Editing a minibinder against an integrase-like protein

The target, an integrase-like protein from Actinomycetes or possibly one domain of it: MIDRVRRQFRASAPDRLWFTDLTAIRTSEGFLRAAVVLDAHNRQVISWSTDTYETPKTVIRAFREAIDIRRPAPGCIIHSDRGYQFTSHEWHELAARHGLVVSLGERKSALDNAAMESWFGSLKNEDIHPGGAIKTFADARSRLFHYIWDYNNHRLHSALGYRTPAAYAMLST

The starting binder, 69 residues long: MSKSEKLEEFRKKKGLTQEDLFALRQFVVGQGLKKEAHKGKKELVKINPNLDEELVKEFIDFYYEIINE

The site spans a target strand from Ile46 to Thr50, a helical patch bearing Glu65, Asp68 and Ile69, and a helical face running from Ala138 to Asn152. Binder helix 2 lies along the strand, helix 3 meets the helical face, and helix 1 reaches the acidic patch.

All structures and effects here come from a prediction model, not from measurement, and real binding may differ. Each mutant is compared with the parent sequence, meaning the best design so far.

Q: If Q26L, G40N and N48Y are the only differences from the starting binder, does predicted binding stay the same?

A: No, it rises greatly, and this mutant becomes the parent sequence. In helix 2, Leu26 gives up glutamine's hydrogen bonds to the backbone of target Val45 and Ile46, but keeps its hold on target Trp48 and adds nonpolar contact with Ile148. In helix 3, Asn40 hydrogen-bonds to the target's Ala138 backbone, where glycine made no lasting contact. Loop residue Tyr48 newly rests on target Trp149. Any of these could contribute.

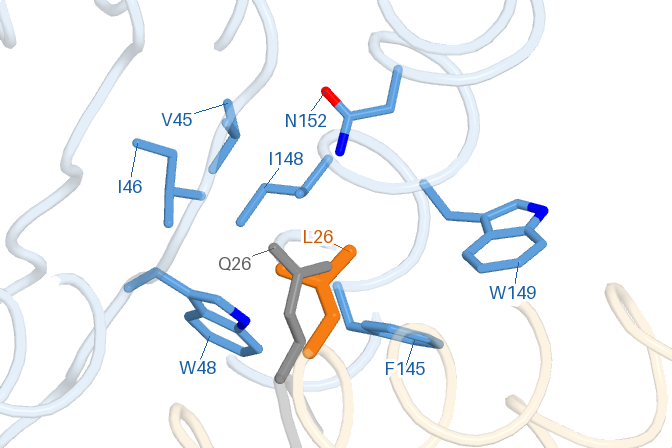
Q26L beside target Val45, Ile46, Trp48 and Ile148, with the old side chain gray, the new one orange and target residues blue. Here and below, any dashes link polar atoms that lie close in one sampled model; the text goes by what most predictions agree on, which may be fewer bonds.

Q: Should the F22N, Q31W mutant bind worse than the parent sequence?

A: Yes, it is predicted to be far worse. In helix 2, Phe22 lies against target Gln44 and Ile69, and the small, polar Asn22 loses the Ile69 contact. Trp31 spreads over target Ala138, Arg141 and Ser142, but the backbone hydrogen bond from Gln31 to Arg141 disappears. The new ring apparently cannot make up for these losses.

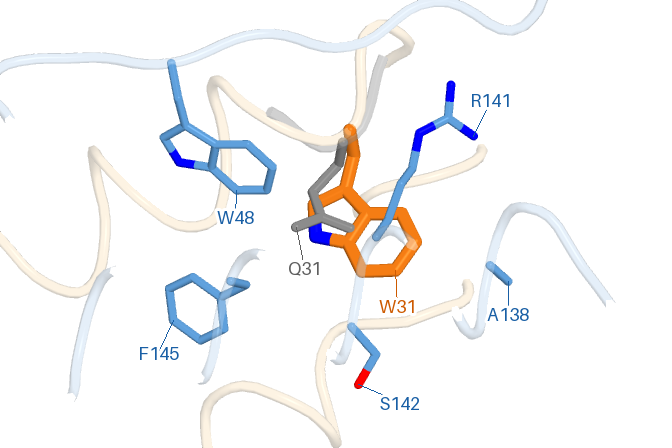
Q31W near target Ala138, Arg141 and Ser142.

Q: Where does the K3R, L26E, F27Y mutant stand relative to the parent sequence?

A: Far behind in predicted binding, and the model cannot place it reliably. Arg3 keeps the charge that pairs Lys3 with target Glu65. Glu26, however, brings a charge to the spot between target Trp48 and Ile148, and Tyr27 adds a hydroxyl where Phe27 meets target Phe145. Burying polar groups is a plausible cost.

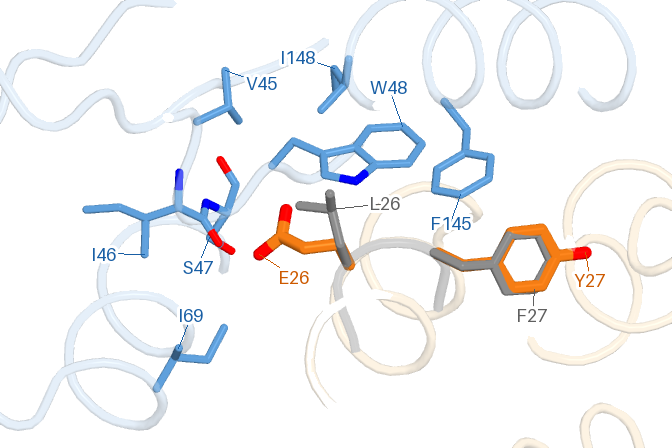
L26E and F27Y laid onto the parent's pose, near target Trp48, Phe145 and Ile148.

Q: With only K3Q and E43Y changed, is binding expected to hold steady?

A: No, it is expected to fall. Neutral Gln3 in helix 1 loses the salt bridge to target Glu65 and only grazes the acidic patch. In helix 3, Tyr43 leans on target Ser142, which Glu43 scarcely reaches in the parent sequence. Either the lost charge pair or the bulky ring could be responsible.

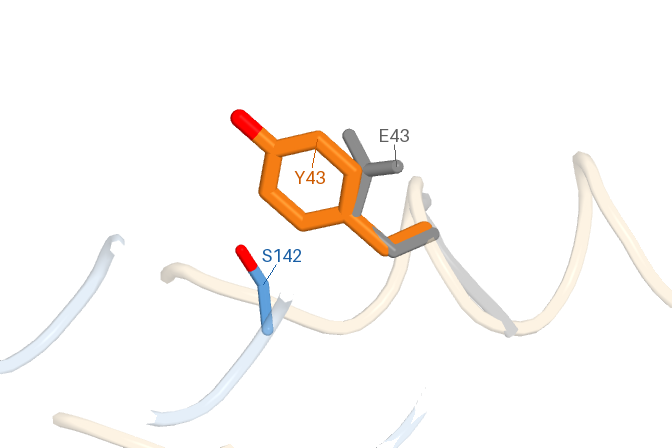
E43Y beside target Ser142.

Q: Is the V29Q, G30A, Q31A mutant likely to bind less well than the parent sequence?

A: Yes, far less well by prediction, with no dependable bound structure. In the parent sequence, Val29 touches target Trp48 and Glu65, while the backbones of Gly30 and Gln31 hydrogen-bond to target Thr50 and Arg141, respectively. Glycine allows a very close approach to the strand, so even alanine's methyl group may crowd it, though the other edits could also matter.

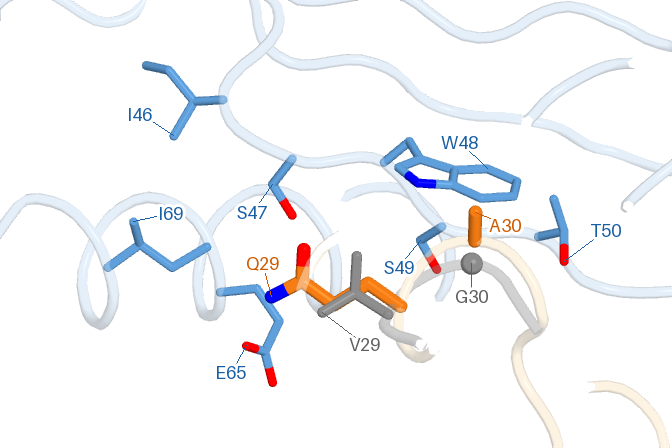
G30A and V29Q laid onto the parent's pose, near target Trp48, Ser49, Thr50 and Glu65.

Q: How does the A23V, L44Y mutant compare with the parent sequence?

A: Its predicted binding is far behind. Val23 in helix 2 still meets target Trp149, and Tyr44 in helix 3 still meets target Phe145, so the larger side chains find no new partners. Further off, binder Ser2 and Ser4 lose their hydrogen bonds to target Arg71 and Asp68. Added bulk may shift the helices, but the contacts do not clearly explain so large a drop.

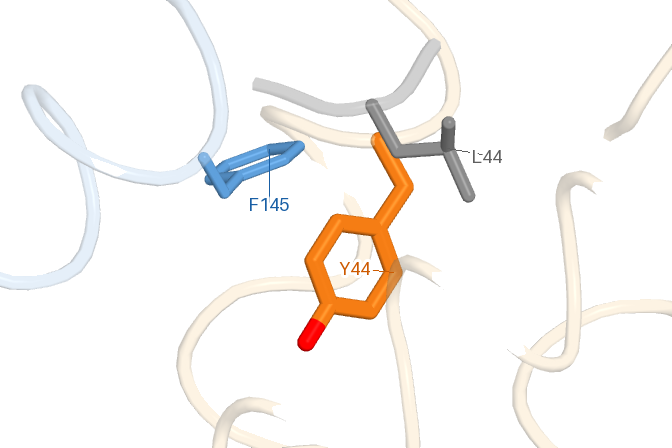
L44Y against target Phe145.

Q: If the binder takes on K3L, V29Q and N40A, does modelled binding remain the same?

A: No, it drops sharply. Leu3 stays against target Asp68 but cannot form a salt bridge with Glu65. Ala40 loses asparagine's contacts with target Ala138 and Ser142, and binder Gln31 lets go of target Arg141. Gln29 gains a hydrogen bond to the target's Trp48 backbone, evidently too little to compensate.

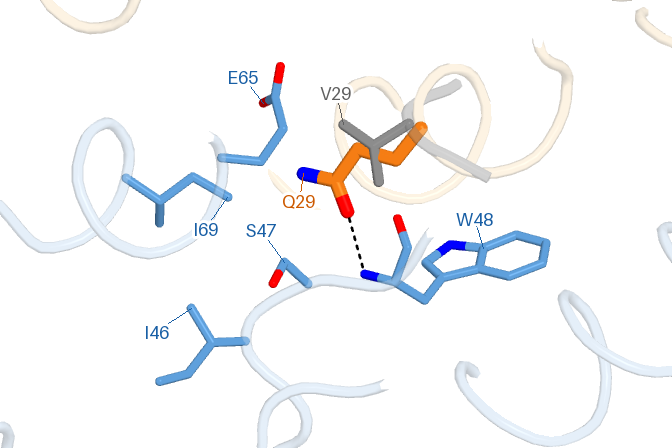
V29Q among target Ser47, Trp48 and Glu65.

Q: Should we expect weaker binding from the L26M, Q31A, N40A mutant?

A: Yes, it is predicted to be much weaker than the parent sequence. Flexible Met26 keeps target Trp48 but loses Ile148. Ala31 merely brushes target Arg141, and Ala40 again has no steady partner. Both Q31A and V29Q have now appeared in mutants that still dock, which suggests that G30A caused the earlier loss of a reliable pose.

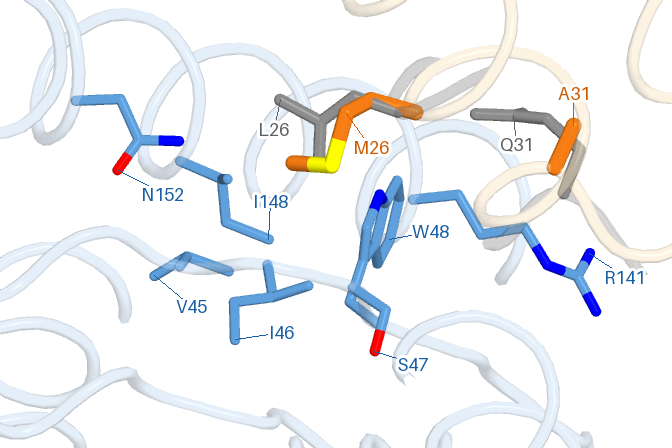
L26M and Q31A near target Trp48, Arg141 and Ile148.

Q: Where does the S4N, V29Y, N40Q mutant fall relative to the parent sequence?

A: Behind it, according to the prediction. Asn4 keeps serine's hydrogen bond to the target's Asp68 backbone but not to its side chain. Tyr29 extends to target Ser47 and Ile69, while binder Lys3 loses the acidic patch, perhaps displaced by the ring. The longer Gln40 bonds to target Ser142 instead of Ala138, so asparagine's shorter reach may suit this spot better.

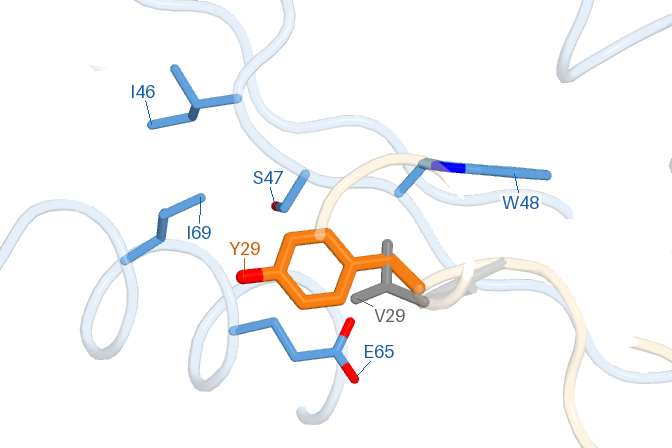
V29Y among target Ser47, Trp48, Glu65 and Ile69.

Q: Would K3E, A23K and G30D together leave predicted binding unchanged?

A: No, it falls steeply, and no trustworthy pose emerges. Glu3 would face the like charges of target Glu65 and Asp68. Lys23 puts a long, charged chain where alanine sits against target Trp149, and Asp30 adds bulk and charge at the close approach to target Thr50. Each is a plausible cause.

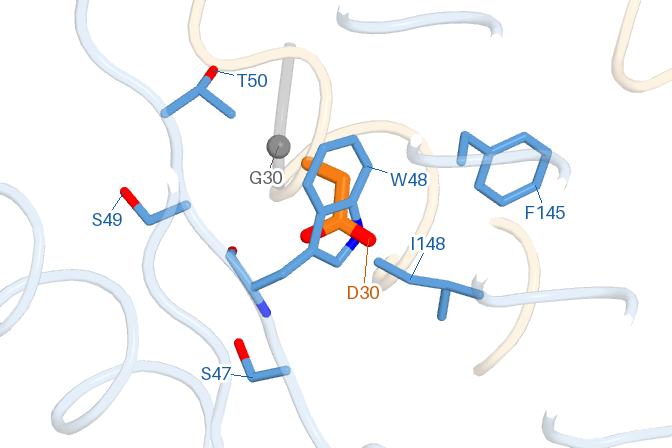
G30D laid onto the parent's pose, near target Trp48, Ser49 and Thr50.

Q: Should the N40G, E43D, L44E mutant bind worse than the parent sequence?

A: Yes, the model rates it far worse and cannot settle on a complex. All these edits lie in helix 3. Gly40 removes the side chain that reaches target Ala138, Asp43 shortens a residue with little contact, and Glu44 places a charge where leucine covers target Phe145. The starting binder docks with Gly40, so the charge against the aromatic ring seems a likelier culprit.

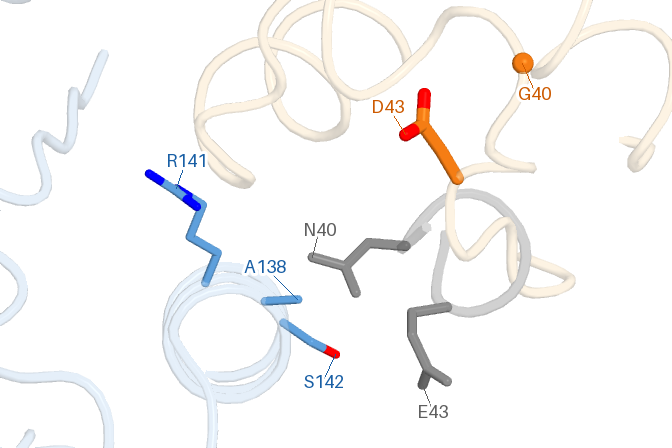
E43D and N40G laid onto the parent's pose, near target Ala138, Arg141 and Ser142.

Q: Where does the K3H, E43H mutant stand against the parent sequence?

A: About level in predicted binding, so the parent sequence stays. His3 loses the salt bridge to target Glu65 and hardly reaches Asp68, while His43 sits against target Ser142 and hydrogen-bonds to it. The gain may offset the loss, or both may matter little. Either way, the charge on Lys3 appears not to be indispensable.

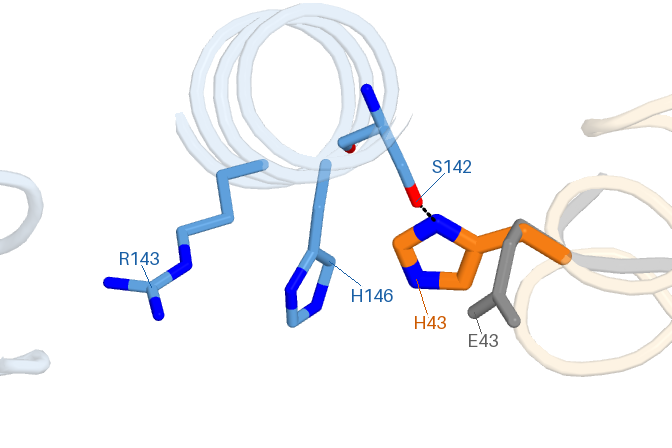
E43H near target Ser142, Arg143 and His146.

Q: If R25V, K39F and N40I are the only changes, is binding expected to stay the same?

A: No, it is expected to fall greatly, and the binder's placement becomes uncertain. Arg25 in helix 2 forms salt bridges with target Glu65 and Asp68 and lies on Ile69, and valine has neither its charge nor its reach. Phe39 replaces a lysine that just skims target Ala138, and Ile40 cannot make asparagine's hydrogen bond. Stripping these polar groups probably hurts.

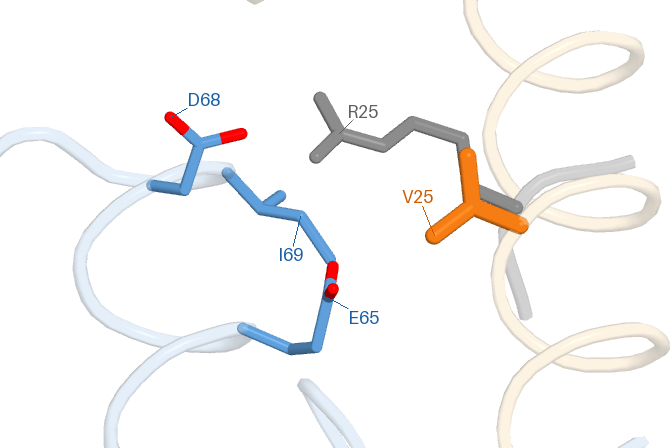
R25V laid onto the parent's pose, near target Glu65, Asp68 and Ile69.

Q: Is the L26I, E36K, E43K mutant likely to be a weaker binder than the parent sequence?

A: Yes, far weaker by prediction, with no convincing docked arrangement. Glu36 in helix 3 pairs with target Arg141, so Lys36 would turn attraction into repulsion, and Lys43 adds more positive charge nearby. Isoleucine branches closer to the backbone than leucine and may fit poorly against target Trp48. The edits cannot be judged separately.

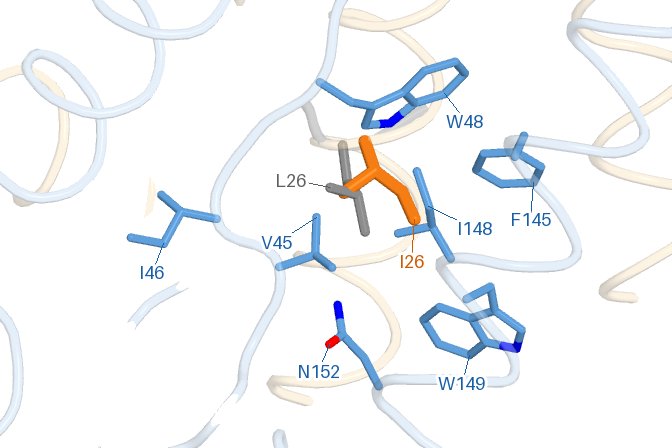
L26I near target Trp48, Phe145 and Ile148.

Q: How does the L24M, E43D mutant place relative to the parent sequence?

A: Ahead in predicted binding, and both edits are carried forward. Position 24 in helix 2 has no lasting target contact before or after. Asp43, though shorter than glutamate, hydrogen-bonds to target Ser142 and nestles against Phe145 and His146. Binder Tyr48 also gains a hydrogen bond to target Trp149. Asp43 is the likelier contributor, which strengthens the earlier suspicion of L44E.

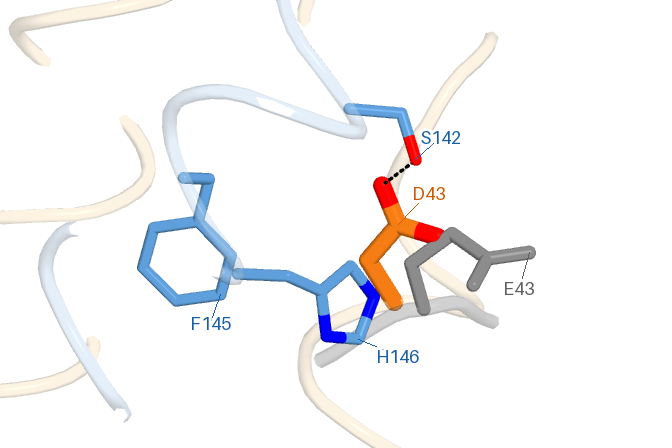
E43D beside target Ser142, Phe145 and His146.

Q: If L33E, E36H and I47V are added to the new parent sequence, does predicted binding remain the same?

A: No, it increases, and these edits are kept. Loop position 33 stays clear of the target. His36 remains against target Arg141, trading the salt bridge for a hydrogen bond, so a negative charge seems unnecessary there. The smaller Val47 in helix 3 keeps target Phe145 and Trp149 but leaves His146. Binder Gly30 regains a backbone hydrogen bond to target Trp48, and binder Ala23 touches target Trp149 again. The helices may seat better, though no single edit can be credited.

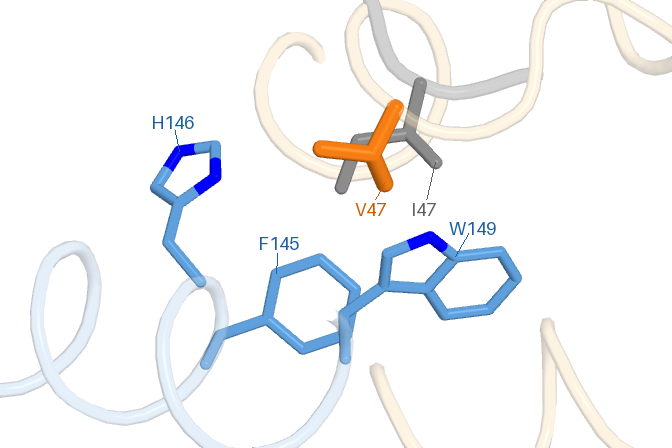
I47V beside target Phe145, His146 and Trp149.

The best design carries L24M, Q26L, L33E, E36H, G40N, E43D, I47V and N48Y. It has a confidently modelled interface and is predicted to bind far better than the starting binder.

Its sequence: MSKSEKLEEFRKKKGLTQEDLFAMRLFVVGQGEKKHAHKNKKDLVKVYPNLDEELVKEFIDFYYEIINE

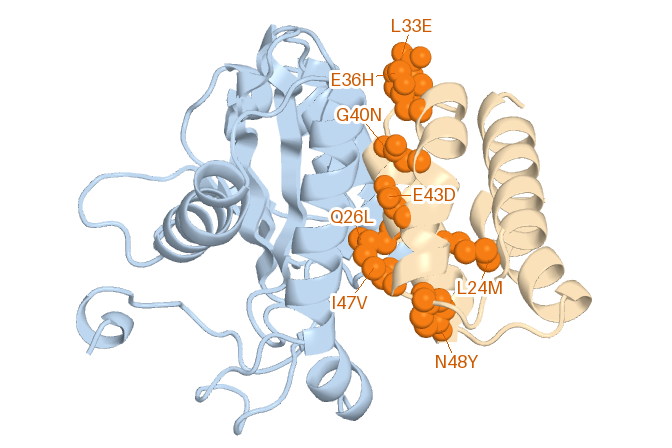
The whole final complex, with the target pale blue, the binder pale orange and side chains that differ from the start as orange spheres.

The predictions favor a nonpolar center. Binder Leu26 fits against target Trp48 and Ile148, and Phe22 covers target Ile46 and Ile69. Binder Ala23, Phe27, Leu44, Val47 and Tyr48 enclose target Phe145 and Trp149. Beside them, the compact Val29 and Gly30 appear to let the binder's backbone bond to the target strand.

Around this center, they favor matched polar groups: binder Arg25, Lys3 and Ser4 toward target Glu65 and Asp68, His36 at target Arg141, and the short Asn40 and Asp43 at target Ala138 and Ser142.

They disfavor mutants with a side chain at binder position 30, charge at 23, 26 or 44, extra bulk at 23 and 44, or like charges facing target Asp68 or Arg141. Because every mutant combines edits, these preferences for individual positions remain inferences.